Scientist: The target is a bacterial cupin type-2 domain-containing protein. The site spans several strands, adjoining loops and a helical stretch near the C-terminus, and the binder is a 123-residue nanobody.

The target sequence is: MQTIRVEETEGEVFPAGRRSCILGGPRGLPVEQFAVGHSTLFPQGAIPEHAHSNEEVYVVLAGRGEMRVGNDVRQVAATTAIYIPSNVPHSLINDSDEDLVVMWMYAPGGVVGHWEDERGGRPA

The starting nanobody is: QLQLQESGPGLVKPSETLSLTCTVSGGSVLSSGYVWSWIRQPPGKGLEWIGHISSSGKTYYNPSLENRVTISVDTSKNQFSLKLSSVTAADTAVYYCARYPIRFGDGDFRDYRGQGTLVTVSS

Folding the sequences together gives this model.
């Protein structure tokens, strides 16, 4: 049995005011068919808008925020699971004064490009 | 059109305070639904969030920097500012000011970012 703890994973603090780390897939746990990760959106921080062919689920573990999937915008809170269809633009904003914690998983696995774009400062 | 412009010294000595100002034109620092952010890009690395301030004046900082960061707003000049204390060579970077949306109601999700200003920490 292999395990990983989020608090032992260094992660990366992105320009939109969030910490994200991969728990399994490209690194971490040796997941082959999908990827799984964890993000803490600091107050007023975000996962910026992006799209990819992978279908994805976010699970809100703590806090609340505003989720956009295509043209559908909703407030989400713990313990909501959010389905994101393939190629649909999506984003999550922490519009609160507390941390918003999400777990996310997408399939097929591998690296999606939006992290590299965000590191380089390109608009979404 | 909204424009952001960084200004401040390009050279700062170690242990001193880095101080930058962002001048906002074509919009207001008091506009609700946005945060006013400082980010930086060290040489050969990706962009890093320093912190941001809301229109209500609440501040939120990158936990790894929070002991050294102050972000403030001057509404009379339509500006917001960064102070980063006790700098070292690791703080050498291109510094950008930016605006990020915090709600979706009006549909404007564009990131507005200044041209950036290089700050070198060197003796």
């Amino acid at each position: 049995m292999q395990t990983i703890r989020v608090e032992e994973t260094e992660g990366e603090v992105f320009p939109a005011g969030r910490r994200s780390c991969i728990l399994g897939g490209p690194r971490g746990l040796p997941v082959e068919q999908f990827a799984v990760g964890h993000s803490t959106l600091f107050p007023q921080g975000a996962i910026p808008e992006h799209a990819h062919s992978n279908e994805e689920v976010y699970v809100v573990l703590a806090g609340r925020g505003e989720m956009r999937v295509g043209n559908d915008v909703r407030q989400v809170a713990a313990t909501t699971a959010i389905y994101i269809p393939s190629n649909v633009p999506h984003s999550l904003i922490n519009d609160s004064d507390e941390d918003l914690v999400v777990m996310w998983m997408y399939a097929p696995g591998g690296v999606v490009g939006h992290w590299e774009d965000e590191r380089g400062g390109r608009p979404a | 059109q909204l424009q952001l412009q960084e200004s401040g010294p390009g050279l700062v000595k170690p242990s001193e305070t880095l101080s930058l100002t962002c001048t906002v034109s074509g919009g207001s620092v008091l506009s609700s639904g946005y945060v006013w952010s400082w980010i930086r890009q060290p040489p050969g690395k990706g962009l890093e969030w320093i912190g941001h301030i809301s229109s209500s004046g609440k501040t939120y900082y990158n936990p790894s920097l929070e002991n050294r960061v102050t972000i403030s707003v001057d509404t009379s000049k339509n500006q917001f500012s960064l102070k980063l204390s006790s700098v070292t060579a690791a703080d050498t970077a291109v510094y950008y000011c930016a605006r990020y949306p915090i709600r979706f109601g009006d549909g404007d999700f564009r990131d507005y970012r200044g041209q950036g200003t290089l700050v070198t920490v060197s003796s």

How do they meet?

Colleague: All structures and effects of sequence changes here are inferred from computational predictions, not measured. Numbering runs sequentially along each chain, without an antibody scheme. The binder's framework residues Ile39, Leu47 and Trp49 gather around target Pro15. Its CDR2 meets target Pro43, Gln44 and Asp97, while CDR3 stretches from target Pro15 past Gln44 to Ile93. Each variant is built on and compared with the best design so far, the template.

Scientist: How would p.Ile102Leu change the binder's engagement with the target?

Colleague: It is predicted to weaken engagement. Ile102, in CDR3, rests against target Gln44, and the leucine variant cannot be placed reliably. Leucine has the same size but branches farther from the backbone, so shape may matter in this version of the loop.

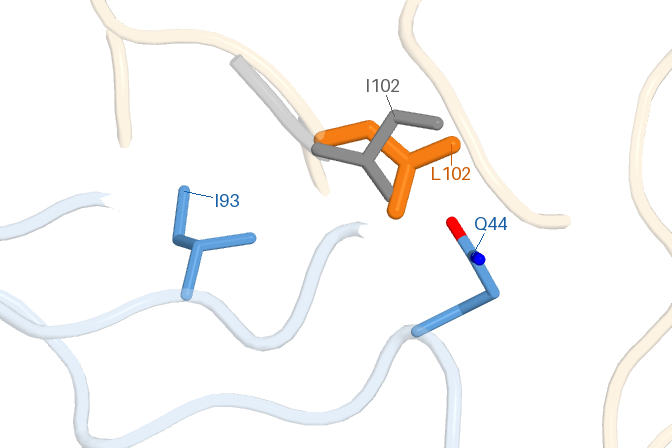
Binder p.Ile102Leu beside target Gln44 and Ile93, with the old side chain gray, the new one orange and target residues blue. Dashes in these pictures mark polar contacts in a single prediction; the description keeps to bonds found in a majority of the models.

Scientist: Should I prioritize p.Lys58Ala/p.Phe104Asp when choosing which binders to make?

Colleague: No, predicted binding falls sharply, and no dependable binding mode emerges. In the template, CDR2's Lys58 forms a salt bridge with target Asp97, and CDR3's Phe104 lies across target Glu66, Arg68, Val73, Ser91 and Ile93. Losing the bridge could hurt, as could placing an acid near Glu66.

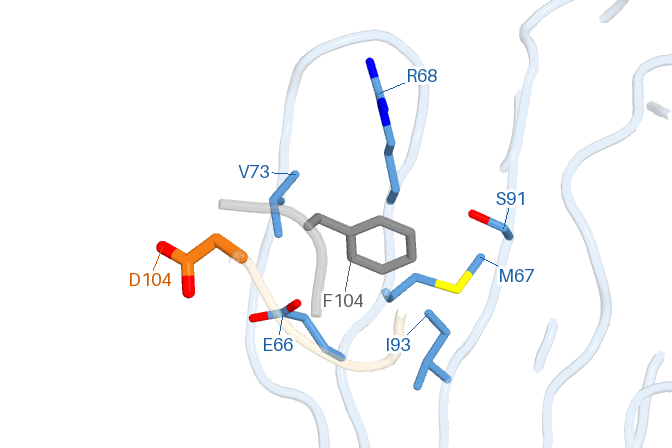
Binder p.Phe104Asp, overlaid on the template's pose, near target Glu66, Arg68 and Ile93.

Scientist: Briefly: p.Val35Trp/p.Arg103Leu and binding?

Colleague: It greatly impairs modelled binding, leaving the placement uncertain. CDR1's Val35 touches target Gln44, while CDR3's Arg103 only grazes target Glu66 and Ile93. Tryptophan may crowd Gln44, and leucine removes a positive charge near an acid, but their effects cannot be separated.

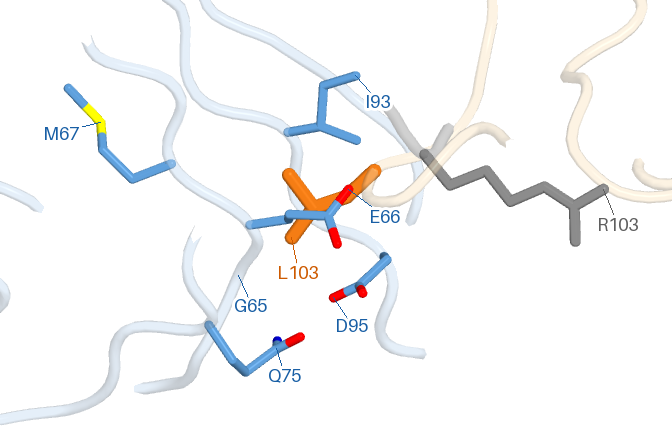
Binder p.Arg103Leu, overlaid on the template's pose, near target Glu66, Ile93 and Asp95.

Scientist: Is p.His52Arg deleterious to binding of the target?

Colleague: Yes, it is predicted to be highly deleterious. His52, in CDR2, hydrogen-bonds to the backbone of target Pro43 and leans on Gln44. With arginine, no convincing complex appears. Its longer, charged side chain probably cannot reproduce that close fit.

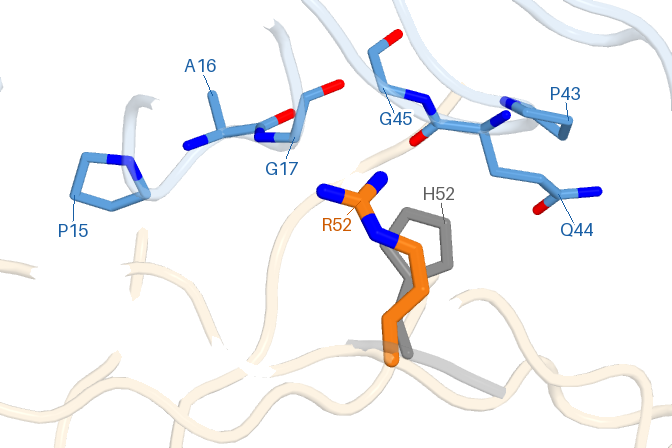
Binder p.His52Arg beside target Pro43, Gln44 and Gly45.

Scientist: I only have budget for variants that improve binding. Does p.Phe104Lys qualify?

Colleague: It doesn't; computed binding goes down, and the binder's position becomes unclear. A flexible, charged lysine may be a poor substitute for the ring covering target Val73 and Ile93, especially beside the target's positive Arg68.

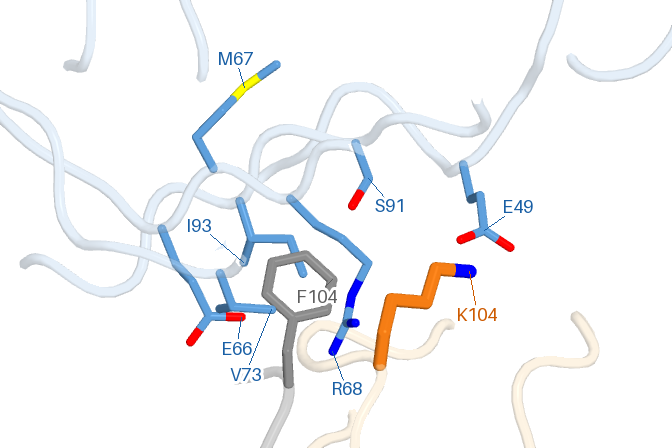
Binder p.Phe104Lys among target Arg68, Val73, Ser91 and Ile93.

Scientist: Is it true that p.Ile102Val would leave binding unaffected?

Colleague: No, predicted binding rises, and this becomes the template. Valine keeps the contact with target Gln44 with one carbon fewer, while binder Arg113 loses its hydrogen bond to the backbone of target Gly121. These contacts don't explain the gain.

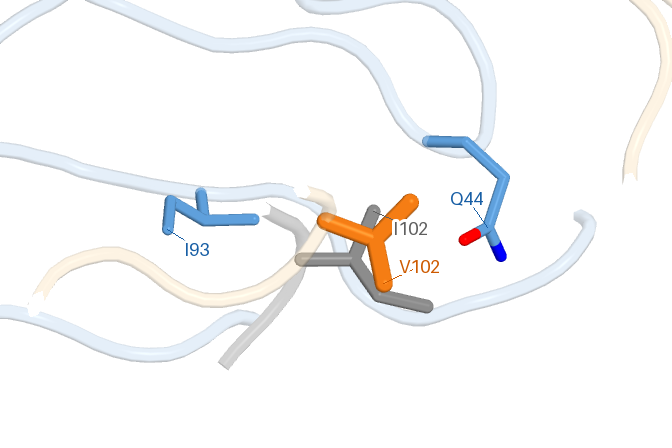
Binder p.Ile102Val beside target Gln44 and Ile93.

Scientist: How would p.Tyr60Trp/p.Phe104Ile change engagement?

Colleague: It weakens modelled engagement greatly, with no trustworthy arrangement. CDR2's Tyr60 lies against target Pro43 and Gln44 and hydrogen-bonds to Asp97; binder Phe104 rests on target Ser91 and Ile93 in this template. Tryptophan is bulkier and lacks the hydroxyl, and isoleucine replaces a flat ring with a branched chain. Either might disturb the fit.

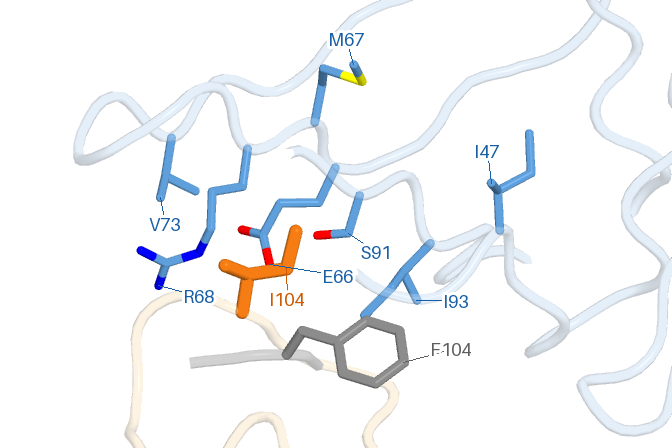
Binder p.Phe104Ile near target Arg68, Ser91 and Ile93.

Scientist: Should I prioritize p.His52Trp/p.Tyr60His?

Colleague: No, expected binding falls steeply, and the docking is unresolved. Both changes affect residues that hold target Pro43 and Gln44. Tryptophan may be too large to keep the bond to the Pro43 backbone, and histidine too short to reach target Asp97.

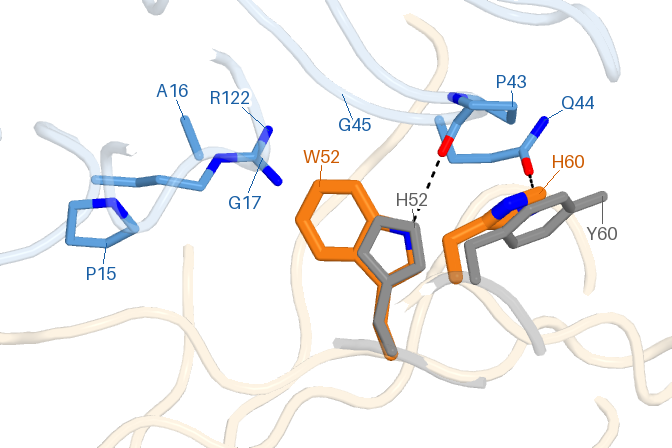
Binder p.His52Trp/p.Tyr60His around target Pro43, Gln44 and Gly45.

Scientist: Briefly: p.Lys58His/p.Val102His and binding?

Colleague: It severely impairs predicted binding. The new contacts are uncertain, but a mostly neutral histidine is unlikely to replace lysine's salt bridge with target Asp97. The other histidine puts a polar ring where valine meets target Gln44, which may add to the cost.

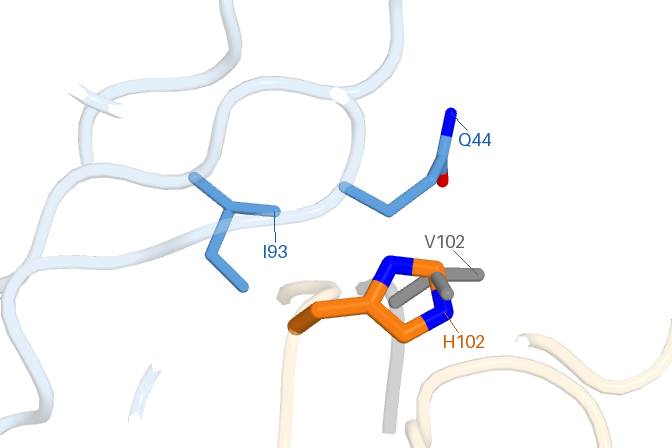
Binder p.Val102His beside target Gln44 and Ile93.

Scientist: Is p.Tyr100Gly deleterious?

Colleague: No, it is predicted to be about neutral, so the template keeps Tyr100. Glycine gives up this CDR3 residue's contact with target Pro15, and the binder shifts. Its Phe104 trades target Ile93 for Glu49, its Tyr60 leaves target Gln44, and its Arg113 loses a hydrogen bond to the backbone of target Gly120. The ring at 100 seems dispensable.

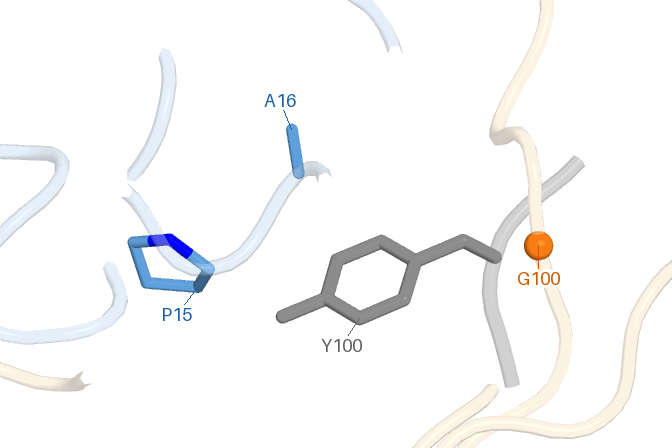
Binder p.Tyr100Gly beside target Pro15 and Ala16.

Scientist: Does p.Val102Thr/p.Phe104Ile qualify for my budget?

Colleague: It doesn't; computed binding goes down, without a clear binding mode. Threonine keeps valine's shape but adds polarity beside target Gln44, and isoleucine removes the ring over target Ser91 and Ile93. Both variants with Ile104 fare worse, though neither isolates it.

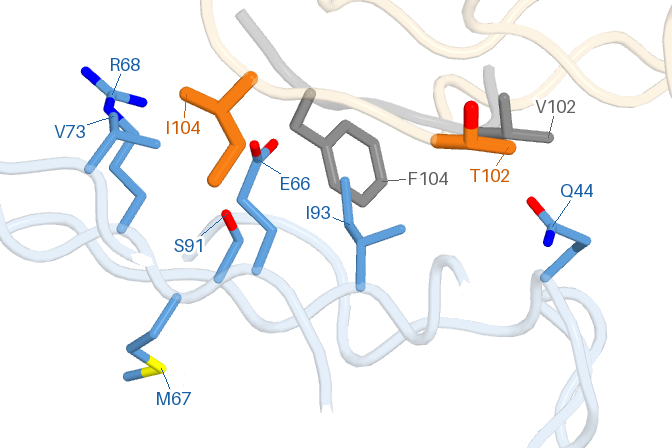
Binder p.Val102Thr/p.Phe104Ile near target Gln44, Ser91 and Ile93.

Scientist: Would p.Arg103Asp/p.Gly105Asp leave binding unaffected?

Colleague: No, predicted binding drops sharply, and the binder has no reliable placement. In the template's CDR3, Arg103 brushes target Glu66 and Ile93, and Gly105 skims target Arg68. The added acids may be repelled by Glu66, or losing glycine may restrict the loop.

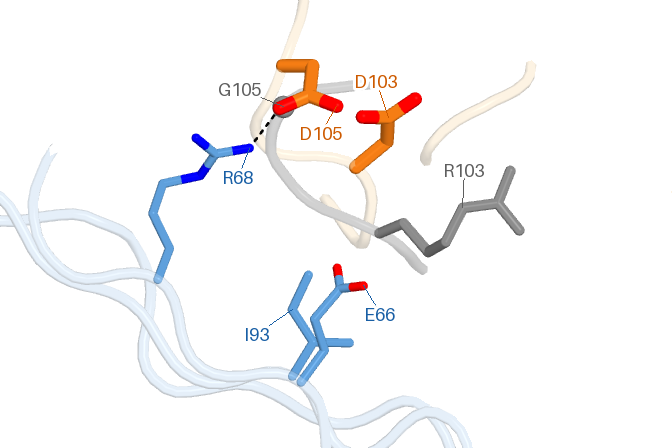
Binder p.Arg103Asp/p.Gly105Asp near target Glu66, Arg68 and Ile93.

Scientist: How would p.Tyr100Arg/p.Val102Leu change engagement?

Colleague: It greatly strengthens predicted engagement, and both changes enter the template. Where tyrosine touches target Pro15, Arg100 runs along target Ala16, Gly45 and Ala46 and hydrogen-bonds to the Gln44 backbone. Leu102 keeps the Gln44 contact, while binder Arg113 loses its bond to target Gly120. Arginine's reach and hydrogen-bond donors suit exposed backbone, and leucine alone is unfavorable in the starting design. That points toward Arg100, but the pair may work together.

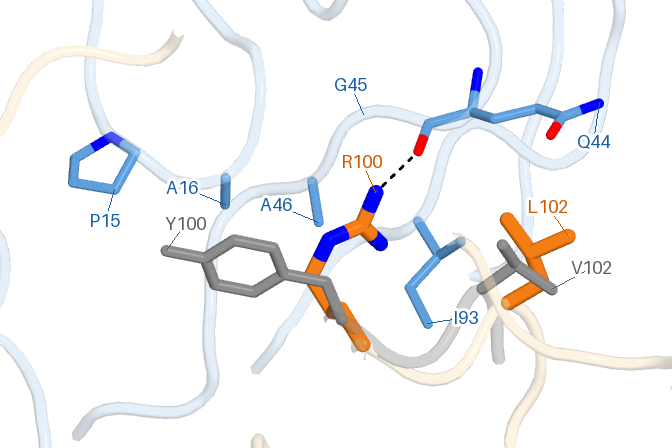
Binder p.Tyr100Arg/p.Val102Leu among target Pro15, Ala16, Gln44, Gly45 and Ala46.

Scientist: Should I prioritize p.Arg100Phe/p.Leu102Trp?

Colleague: No, modelled binding falls a long way. Phe100 sits on target Pro15, giving up arginine's contacts and its bond to the Gln44 backbone. Trp102 touches target Gln44 and also Asp95. The lost bond is a plausible cause, though tryptophan's bulk may contribute.

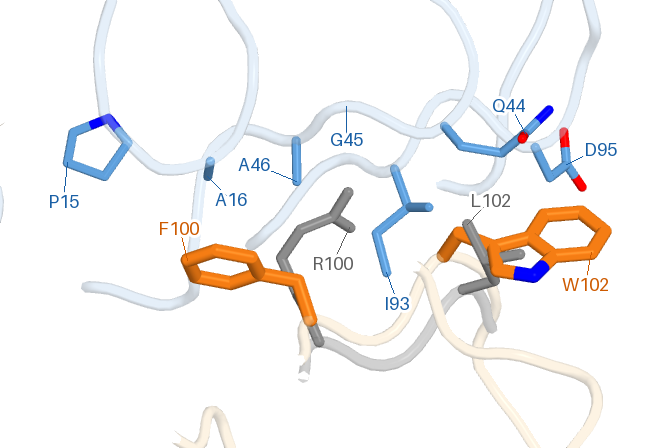
Binder p.Arg100Phe/p.Leu102Trp near target Pro15, Gln44 and Asp95.

Scientist: Briefly: p.Arg100Gly/p.Phe109Leu and binding?

Colleague: It badly impairs expected binding. Gly100 keeps none of arginine's contacts; binder Tyr60 also leaves target Gln44, and binder Phe104 leaves target Glu66 and Ser91. CDR3 position 109 goes from no lasting contact to just brushing target Gly121. Removing arginine probably loosens the neighboring interface, although that change isn't isolated.

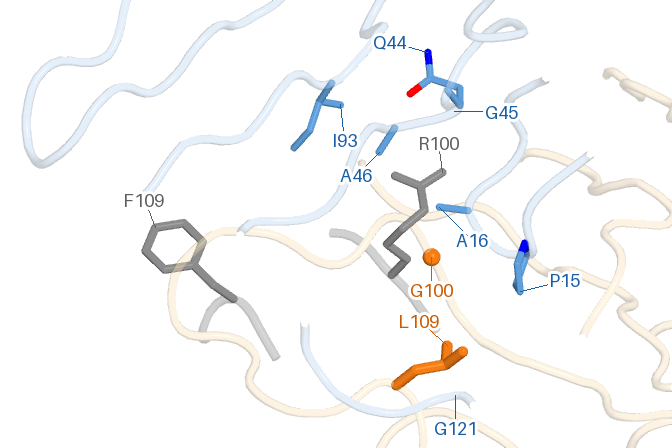
Binder p.Arg100Gly/p.Phe109Leu with target Ala16, Gln44 and Gly121.

Scientist: Is p.His52Leu/p.Tyr112Ser deleterious?

Colleague: Yes, strongly so in the prediction, which yields no credible complex. Leucine's side chain cannot make histidine's hydrogen bond to target Pro43. Tyr112, in CDR3, has no stable target contact, so position 52 is the likelier cause, though an indirect effect of serine is possible.

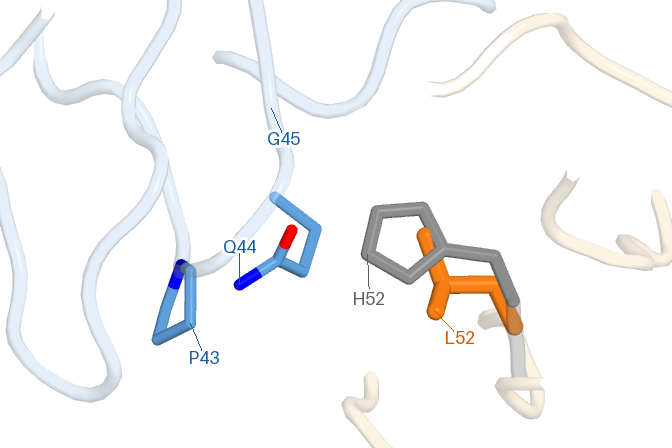
Binder p.His52Leu beside target Pro43, Gln44 and Gly45.

Scientist: On my budget, does p.Thr59Ala/p.Tyr112Asn qualify?

Colleague: It qualifies; predicted binding goes up, and it becomes the template. Neither CDR2 position 59 nor CDR3 position 112 steadily touches the target, before or after. Elsewhere, binder Trp49 gains a backbone-to-backbone hydrogen bond with target Val13, and binder Arg103 a salt bridge with target Glu66. One or both smaller side chains may let the binder settle differently.

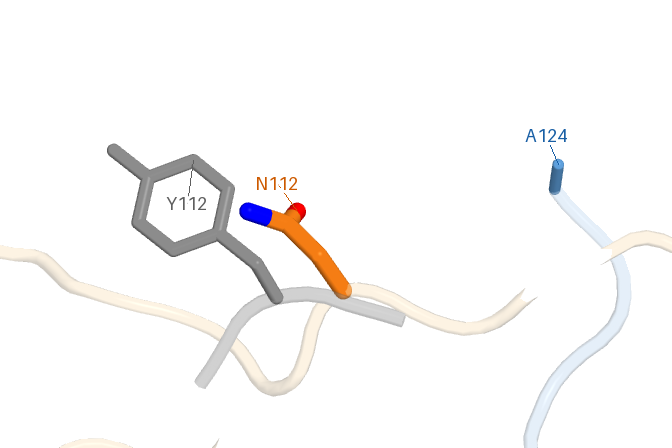
Binder p.Tyr112Asn with target Ala124.

Scientist: Is it true that p.Tyr60Val/p.Phe104Asn would leave binding unaffected?

Colleague: Yes, computed binding is essentially unaffected, and the template stays. Val60 keeps target Pro43 but loses Gln44 and the bond to Asp97. Asn104 gives up target Ala46, Pro48 and Arg68, but retains Ile93 and hydrogen-bonds to Ser91. Binder Arg110 also meets target Arg122. The new contacts may offset the losses.

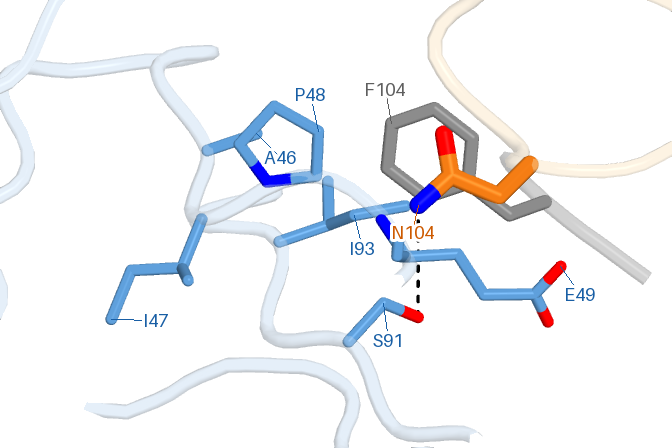
Binder p.Phe104Asn among target Ala46, Pro48, Ser91 and Ile93.

Scientist: Which design comes out best overall?

Colleague: The one carrying p.Thr59Ala/p.Tyr100Arg/p.Ile102Leu/p.Tyr112Asn relative to the start. Its predicted binding is far better than the starting design's, and its interface is confidently modelled.

Its sequence is: QLQLQESGPGLVKPSETLSLTCTVSGGSVLSSGYVWSWIRQPPGKGLEWIGHISSSGKAYYNPSLENRVTISVDTSKNQFSLKLSSVTAADTAVYYCARRPLRFGDGDFRDNRGQGTLVTVSS

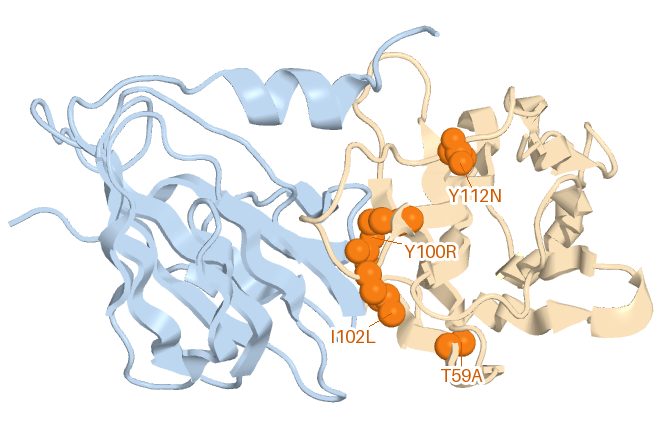
The whole final complex, with the target pale blue, the binder pale orange and side chains that differ from the start as orange spheres.

Scientist: So what does this target want from a binder?

Colleague: The predictions favor hydrophobic framework residues, Ile39, Leu47 and Trp49, around target Pro15, and hydrogen bonds to the backbone of target Pro43 and Gln44 from binder His52 and Arg100. Beside Gln44, they favor an aliphatic residue at binder position 102: valine alongside Tyr100, or leucine paired with Arg100. Positive side chains complement the target's acids, with binder Lys58 facing Asp97 and binder Arg103 facing Glu66 and Asp95. Binder Tyr60 suits target Pro43 and binder Phe104 suits target Ser91 and Ile93, though valine and asparagine together do about as well. Away from direct contact, the smaller Ala59 and Asn112 are favored as a pair.

In the binder, the predictions argue against replacing His52 or putting lysine at 104. On the less certain evidence of combined changes, they also disfavor losing Arg100 or Lys58, acids at 103 to 105, isoleucine at 104, and tryptophans crowded around target Gln44.